Teaching a nanobody to fit a Tox-REase-9 domain, one mutation at a time

The target here is a Tox-REase-9 domain-containing protein from Actinomycetes, and the sequence used may be just one domain of it. The binder is a nanobody of 125 residues, which reaches its target mainly through three loops, CDR1, CDR2 and CDR3. Both the structures and the verdicts on binding below were computed; none of them was measured in a laboratory. Residues are numbered sequentially along each chain, not by an antibody scheme.

Target sequence: MSYKNALGAGCDFEVTLPSGLRPDAVDWKNRVVRELKSDAKSSQATGRRQLKQYVAELEEMTGQSWTGHLDTYKRFG

Starting nanobody: QVQLVESGGGSVQAGGSLRLSCAASGKDLKVYILGWFRQAPGKEREGVAALVGYLGETYYADSVKGRFTVSLDNAKNTVYLQMNSLKPEDTALYYCAANPGRIPDKLLPSEYDYWGQGTQVTVSA

Predicted starting complex, target first:
């Protein structure tokens, strides 16, 4: 099942923020921004840093609190 | 940087309709707060309608409520102003504007960073 199908119709997958940052998914209604990374330790660390940047910009844009959520997939089947 | 180009202005008899378009390049309008403004000769520029792109929330000046509708077409990256039941007092130069950050008063021109060149609307009695 693809990431888009797993998250359903409530998320926007085609967002480029005014700064040029591109989160993997944005739920505008619930104010959740998501990033998808492999389960590698370094990939997860990168995702957490990216989410902090996304949250900061989204909070400035909207004047509302946002949550960053890191999603992971397994690298080895 | 977002670049805005208005079109669709013209002359129309009172009671008629026009649809203004504002096409954008550079950035997607859905992450902006979008506004339509107008300025008649000898008057200050005033807010007409606004839309929060990512939420679809709309705002209208009292003088145009029920007659004008603002909308966004994400695929064409274009914001529209549908103007129905036009009156001579709607005659003005109409501007499209966009702002990347939040705006307390969405109909206040000073809150917007990016502007188009304007398109003329003339409504005859």
């Amino acid at each position: 099942m693809s990431y888009k199908n797993a998250l359903g119709a409530g998320c926007d997958f085609e967002v480029t923020l005014p700064s040029g940052l591109r989160p993997d998914a944005v739920d505008w209604k619930n104010r959740v921004v998501r990033e998808l990374k492999s389960d590698a330790k370094s990939s997860q660390a990168t995702g957490r840093r990216q989410l902090k940047q996304y949250v900061a910009e989204l909070e400035e844009m909207t004047g509302q609190s946002w949550t960053g959520h890191l999603d992971t997939y397994k690298r080895f089947g | 940087q977002v670049q805005l180009v208005e079109s669709g202005g013209g002359s129309v008899q009172a009671g008629g309709s026009l649809r203004l378009s504002c096409a954008a390049s550079g950035k997607d309008l859905k992450v902006y707060i979008l506004g339509w403004f107008r300025q008649a000769p000898g008057k200050e520029r005033e807010g007409v309608a606004a839309l929060v792109g990512y939420l679809g929330e709309t705002y209208y000046a009292d003088s145009v409520k029920g007659r004008f509708t603002v909308s966004l077409d994400n695929a064409k990256n274009t914001v529209y102003l549908q103007m129905n039941s036009l009156k001579p007092e709607d005659t003005a130069l109409y501007y499209c504007a966009a702002n990347p950050g939040r705006i307390p008063d969405k109909l206040l021109p000073s809150e917007y960073d990016y502007w188009g060149q304007g398109t003329q609307v003339t409504v005859s009695a």

In the starting model, the nanobody sits over a loop running from D12 to G20 of the target, the neighbouring W28, and a short helical stretch, E60 to T62. CDR1 supplies K27, whose side chain hydrogen-bonds to the backbone of P18, and K30, which forms a salt bridge with D12, hydrogen-bonds to the backbone of E14 and rests against V15. Beside them, V31 touches P18 and W28. In CDR2, Y54 covers W28, M61 and T62. In CDR3, P100 meets P18, while R102 pairs backbone to backbone with M61 and lies against T62 and G63. Each design below was compared with the best sequence so far, called the parent sequence.

The first design carried P100L, in CDR3. With P100L, the binder was predicted to bind the target less tightly, so the starting sequence remained the parent. P100 had been in contact with the target's P18, but the model could not place L100 with confidence. Leucine is greasy enough for such a spot, so one possible reason is the loss of proline's rigidity.

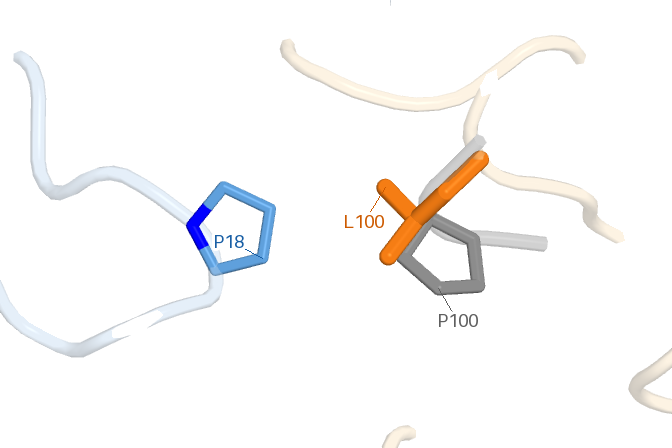
Close-up of P100L near the target's P18, with the old side chain in gray, the new one in orange and the target residue in blue. Only one of the repeated predictions is pictured each time, with dashes for its possible hydrogen bonds; the discussion ignores those that don't recur across predictions.

The next design tested D28N, in CDR1. Flagging D28N: probably looser than the parent sequence, by prediction, and it was not kept. D28 made only slight contact with the target's E14, and N28 had no reliable position in the model. Removing a negative charge beside a glutamate might have been expected to help, so the contacts do not explain this result.

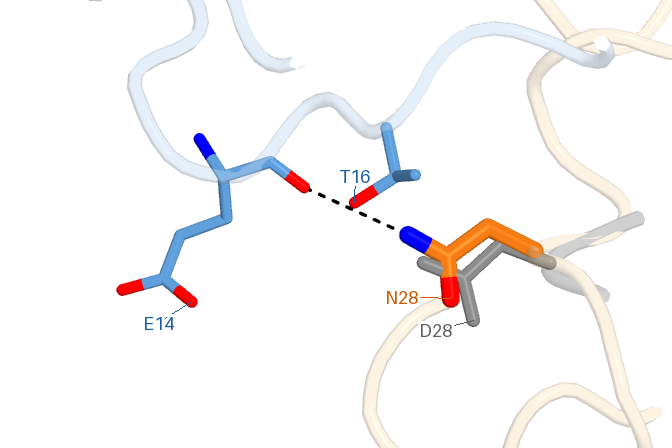
Close-up of D28N, with E14 and T16 of the target.

K30R came next, at the CDR1 lysine that reaches D12. Once the K30R variant is adopted, the binder is expected to hold the target more loosely, and the mutation was dropped. K30 had combined its salt bridge to D12 with a hydrogen bond to the backbone of E14 and contact with V15. Arginine keeps the positive charge, yet R30 could not be placed confidently. Its bulkier head group may suit this spot less well.

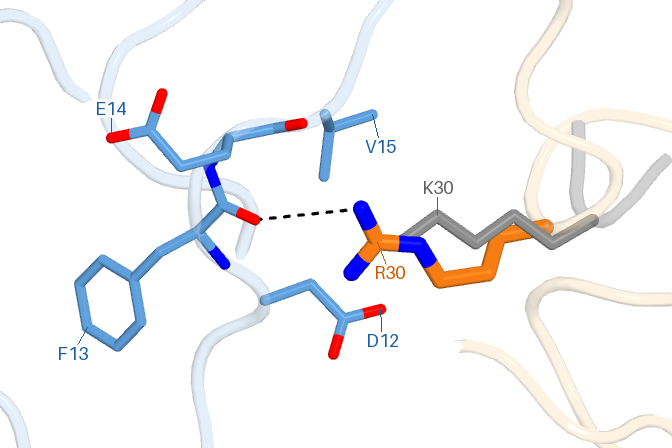
Close-up of K30R, with D12, F13, E14 and V15 of the target.

Another design introduced G101K, in CDR3. Should G101K be made, recognition of the target is predicted to improve by a large margin, and the mutation became part of the parent sequence. G101, with no side chain, had only brushed M61. K101 lay against the target's E60 and formed a salt bridge with it. The likely reason is simple: a positive charge now faces a negative one that had no partner there.

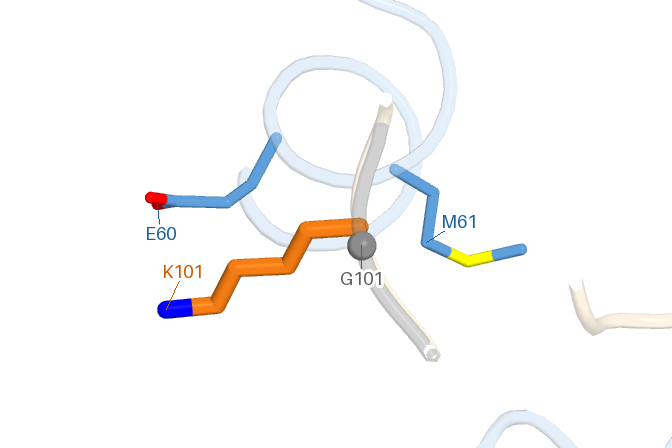
Close-up of G101K, with E60 and M61 of the target.

K27Q followed, in CDR1. By prediction, the K27Q variant is affinity-preserving: it ranked about level with the parent sequence, which stayed as it was. K27 had a side-chain hydrogen bond to the backbone of P18. Q27 lost that bond and made only light contact with T16, L17 and P18. Glutamine is still polar and fairly long, which may be enough at this position.

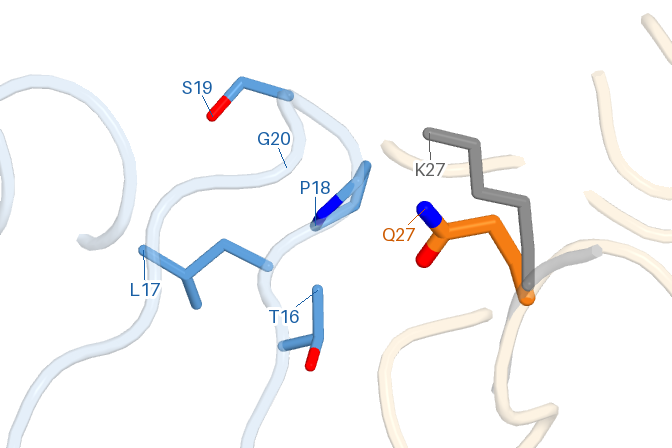
Close-up of K27Q, with T16, L17, P18, S19 and G20 of the target.

Y54W altered the CDR2 aromatic residue that faces W28. With Y54W, the binder was predicted to bind the target more tightly, and the mutation joined G101K in the parent sequence. Y54 had been touching W28 and T62 in that parent; W54 covered both and M61 as well. A backbone hydrogen bond between R102 and the target's E60 also appeared. Tryptophan's larger aromatic surface probably suits this greasy patch.

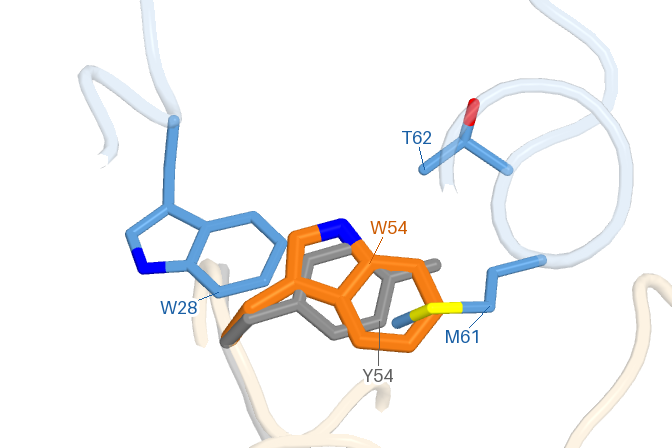
Close-up of Y54W, with W28, M61 and T62 of the target.

K30M returned to the CDR1 lysine. Flagging K30M: probably much looser than the parent sequence, according to the prediction, so K30 stayed. The lysine's salt bridge to D12, its hydrogen bond to the backbone of E14 and its contact with V15 all disappeared, and M30 rested on W28 instead. Methionine is similar in length but uncharged, so it cannot answer D12, and the new greasy contact evidently did not make up for that.

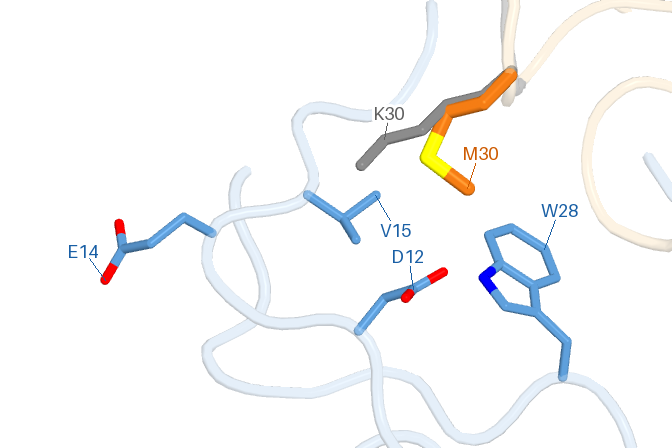
Close-up of K30M, with D12, E14, V15 and W28 of the target.

P100T put a small polar residue in CDR3. Once the P100T variant is adopted, the binder is expected to bind the target more loosely, and the parent sequence was left alone. T100 still touched P18, as P100 had, but the nearby binder residue Y32 lost its own contact with P18. That lost aromatic contact may account for the drop.

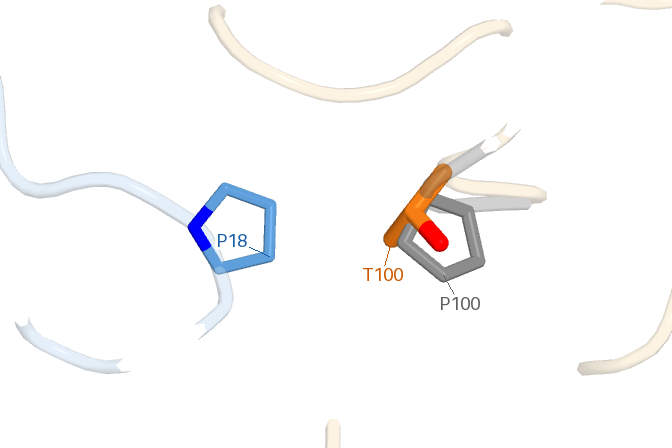
Close-up of P100T, with P18 of the target.

K27A trimmed the CDR1 lysine to a stub. Should K27A be made, recognition of the target is predicted to deteriorate, so K27 was retained. The hydrogen bond from K27 to the backbone of P18 vanished, and A27 made no steady contact with the target at all. Alanine is short and nonpolar, so it probably cannot replace what a longer polar side chain does here.

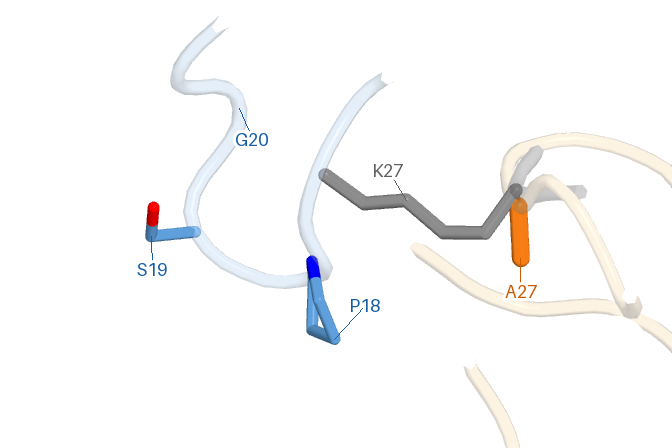
Close-up of K27A, with P18, S19 and G20 of the target.

P100L was then tried again, now in a parent sequence that carried G101K and Y54W. The P100L variant is predicted to be strongly affinity-lowering, and it was set aside. This time L100 was placed, and it kept the contact with P18. The losses lay around it: K30 no longer touched V15, Y32 left P18, and R102 gave up its backbone hydrogen bond with E60. Leucine's more flexible shape may disturb the loop's neighbours.

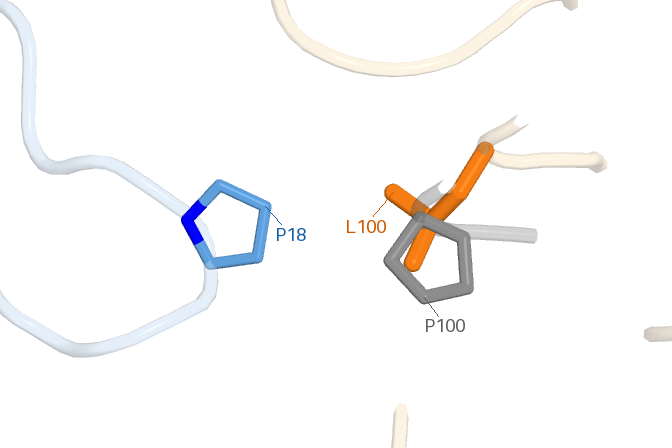
Close-up of P100L in the later parent sequence, with P18 of the target.

K30G removed the side chain at position 30 altogether. With K30G, the binder was predicted to bind the target far less tightly, and the parent sequence did not change. The lysine's links to D12, E14 and V15 had no replacement, and the model gave G30 no dependable position. With no side chain, glycine can offer neither charge nor reach.

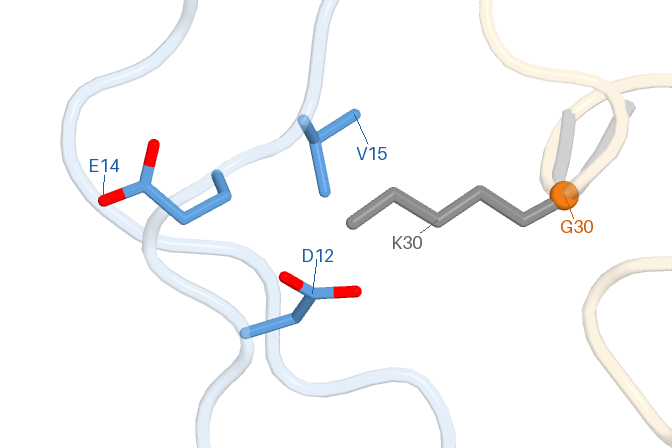
Close-up of K30G, with D12, E14 and V15 of the target.

Y32V changed the CDR1 tyrosine that lies against the target's P18. Flagging Y32V: probably far looser than the parent sequence, by prediction, so the tyrosine remained. V32 could not be placed with confidence, and the contact with P18 could no longer be counted on. Valine is much smaller and lacks an aromatic ring, which may leave P18 poorly covered.

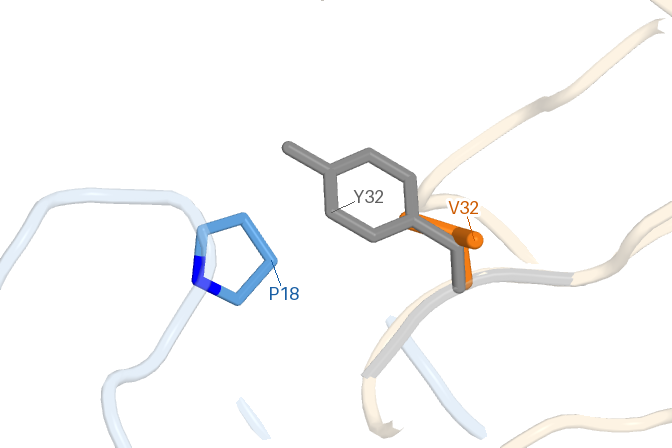
Close-up of Y32V, with P18 of the target.

K30N offered a shorter polar side chain in place of the lysine. Once the K30N variant is adopted, the binder is expected to bind the target much more loosely, and K30 was kept. N30 only grazed D12, without the salt bridge, the bond to the backbone of E14 or the contact with V15. Asparagine is both neutral and short, a poor match for an acidic partner at lysine's distance.

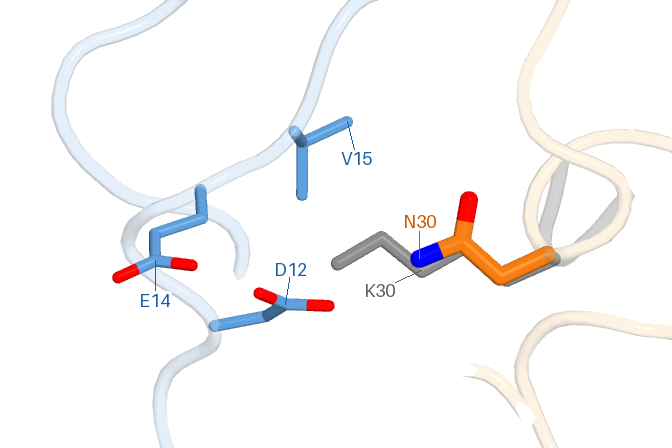
Close-up of K30N, with D12, E14 and V15 of the target.

R102Y swapped a charged CDR3 residue for an aromatic one. Should R102Y be made, recognition of the target is predicted to improve, and the mutation was carried forward with G101K and Y54W. Yet the listed contacts were the same before and after: backbone hydrogen bonds with E60 and M61, and packing against T62 and G63. They do not explain the gain.

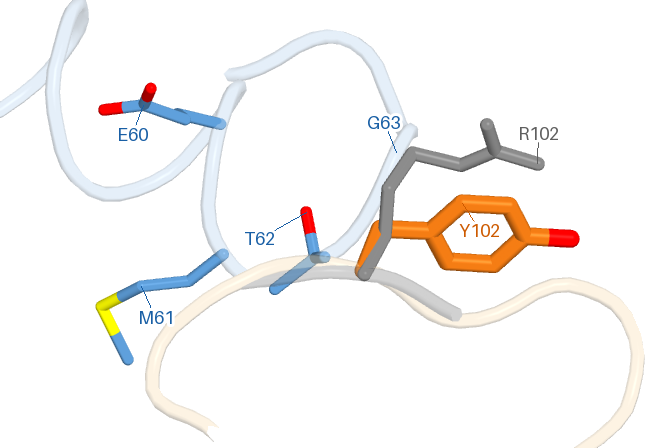
Close-up of R102Y, with E60, M61, T62 and G63 of the target.

V31I made a small enlargement in CDR1. The V31I variant is predicted to be strongly affinity-lowering, and valine stayed in the parent sequence. V31 had touched L17, P18, W28 and M61, whereas I31 kept only P18 and M61. Y32 also lost its contact with P18. Isoleucine is just slightly larger than valine, so the space here is probably tight.

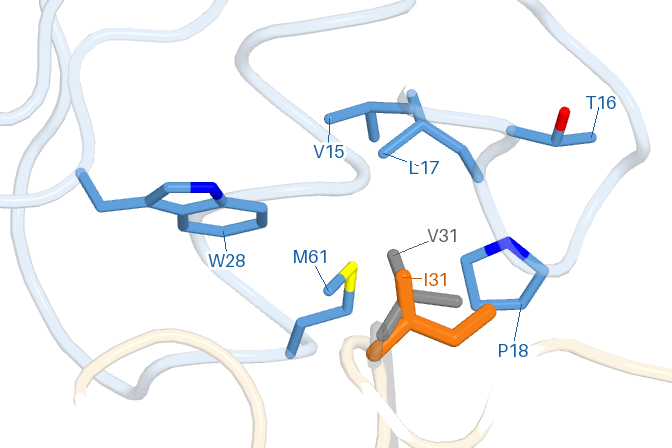
Close-up of V31I, with V15, T16, L17, P18, W28 and M61 of the target.

P100W placed a large aromatic residue at the CDR3 proline. With P100W, the binder was predicted to bind the target about as tightly as before, and the parent sequence was unchanged. W100 kept P18 and added contacts with E60 and M61, while Y32 dropped its contact with P18. The wider reach of tryptophan may have offset that loss.

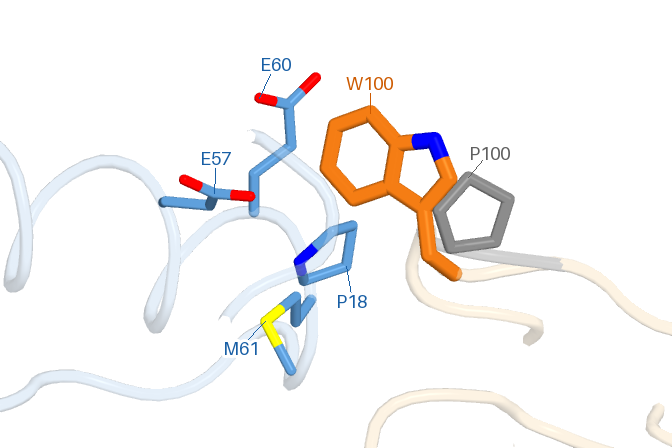
Close-up of P100W, with P18, E57, E60 and M61 of the target.

L55P changed the CDR2 leucine next to W54. Flagging L55P: probably far looser than the parent sequence, again by prediction, so the leucine stayed. L55 had rested against the target's W28, but P55 had no trustworthy position. Proline restricts the backbone and has a smaller side chain, and either could have cost the contact.

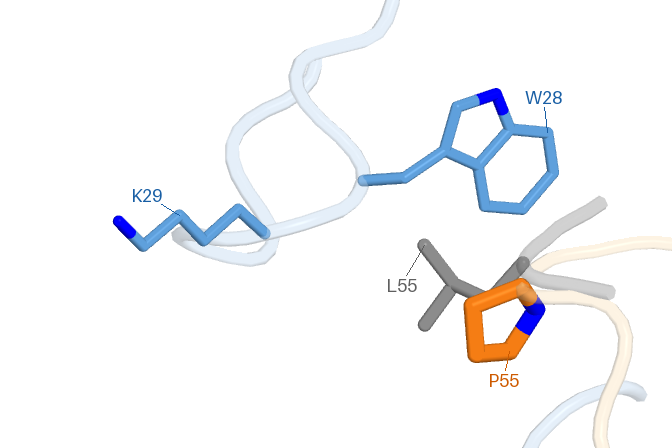
Close-up of L55P, with W28 and K29 of the target.

That leaves the design with G101K, Y54W and R102Y as the best of the series, predicted to bind far more tightly than the starting nanobody.

Best nanobody: QVQLVESGGGSVQAGGSLRLSCAASGKDLKVYILGWFRQAPGKEREGVAALVGWLGETYYADSVKGRFTVSLDNAKNTVYLQMNSLKPEDTALYYCAANPKYIPDKLLPSEYDYWGQGTQVTVSA

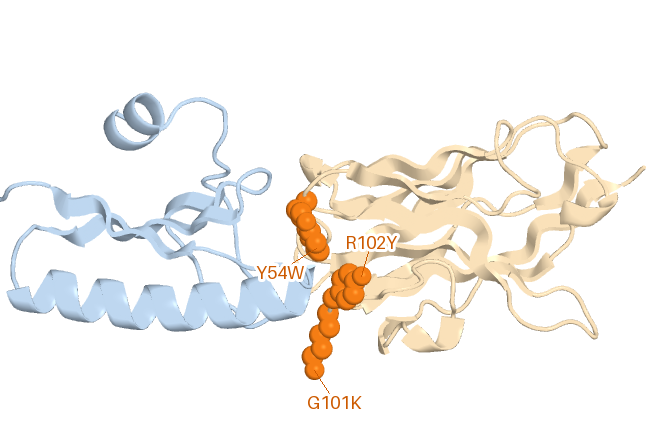
The whole complex of the best design, with the target in pale blue, the binder in pale orange and the side chains that differ from the start as orange spheres.

Taken together, the predictions favor a binder that answers this target's acidic residues with lysines and its greasy surface with well-fitted nonpolar and aromatic side chains. Position 30 wants lysine itself, facing D12, E14 and V15: arginine, methionine, glycine and asparagine all ranked lower, so neither charge nor length seems to be enough alone. Position 101 gained most from a lysine opposite E60, the clearest case of filling an empty spot with the right charge.

Around W28, M61 and T62, a tryptophan at 54 is favored over tyrosine, and leucine at 55 over proline. Near P18, valine at 31 and tyrosine at 32 look worth keeping, since even the small step to isoleucine at 31 was costly. Position 100 favors proline, with tryptophan a predicted equal; leucine and threonine are best avoided, even though both can still touch P18. Position 27 seems to accept lysine or glutamine but not alanine, which points to a longer polar side chain. Tyrosine at 102 is favored over arginine for reasons the contacts leave open, and aspartate at 28 over asparagine, equally unexplained.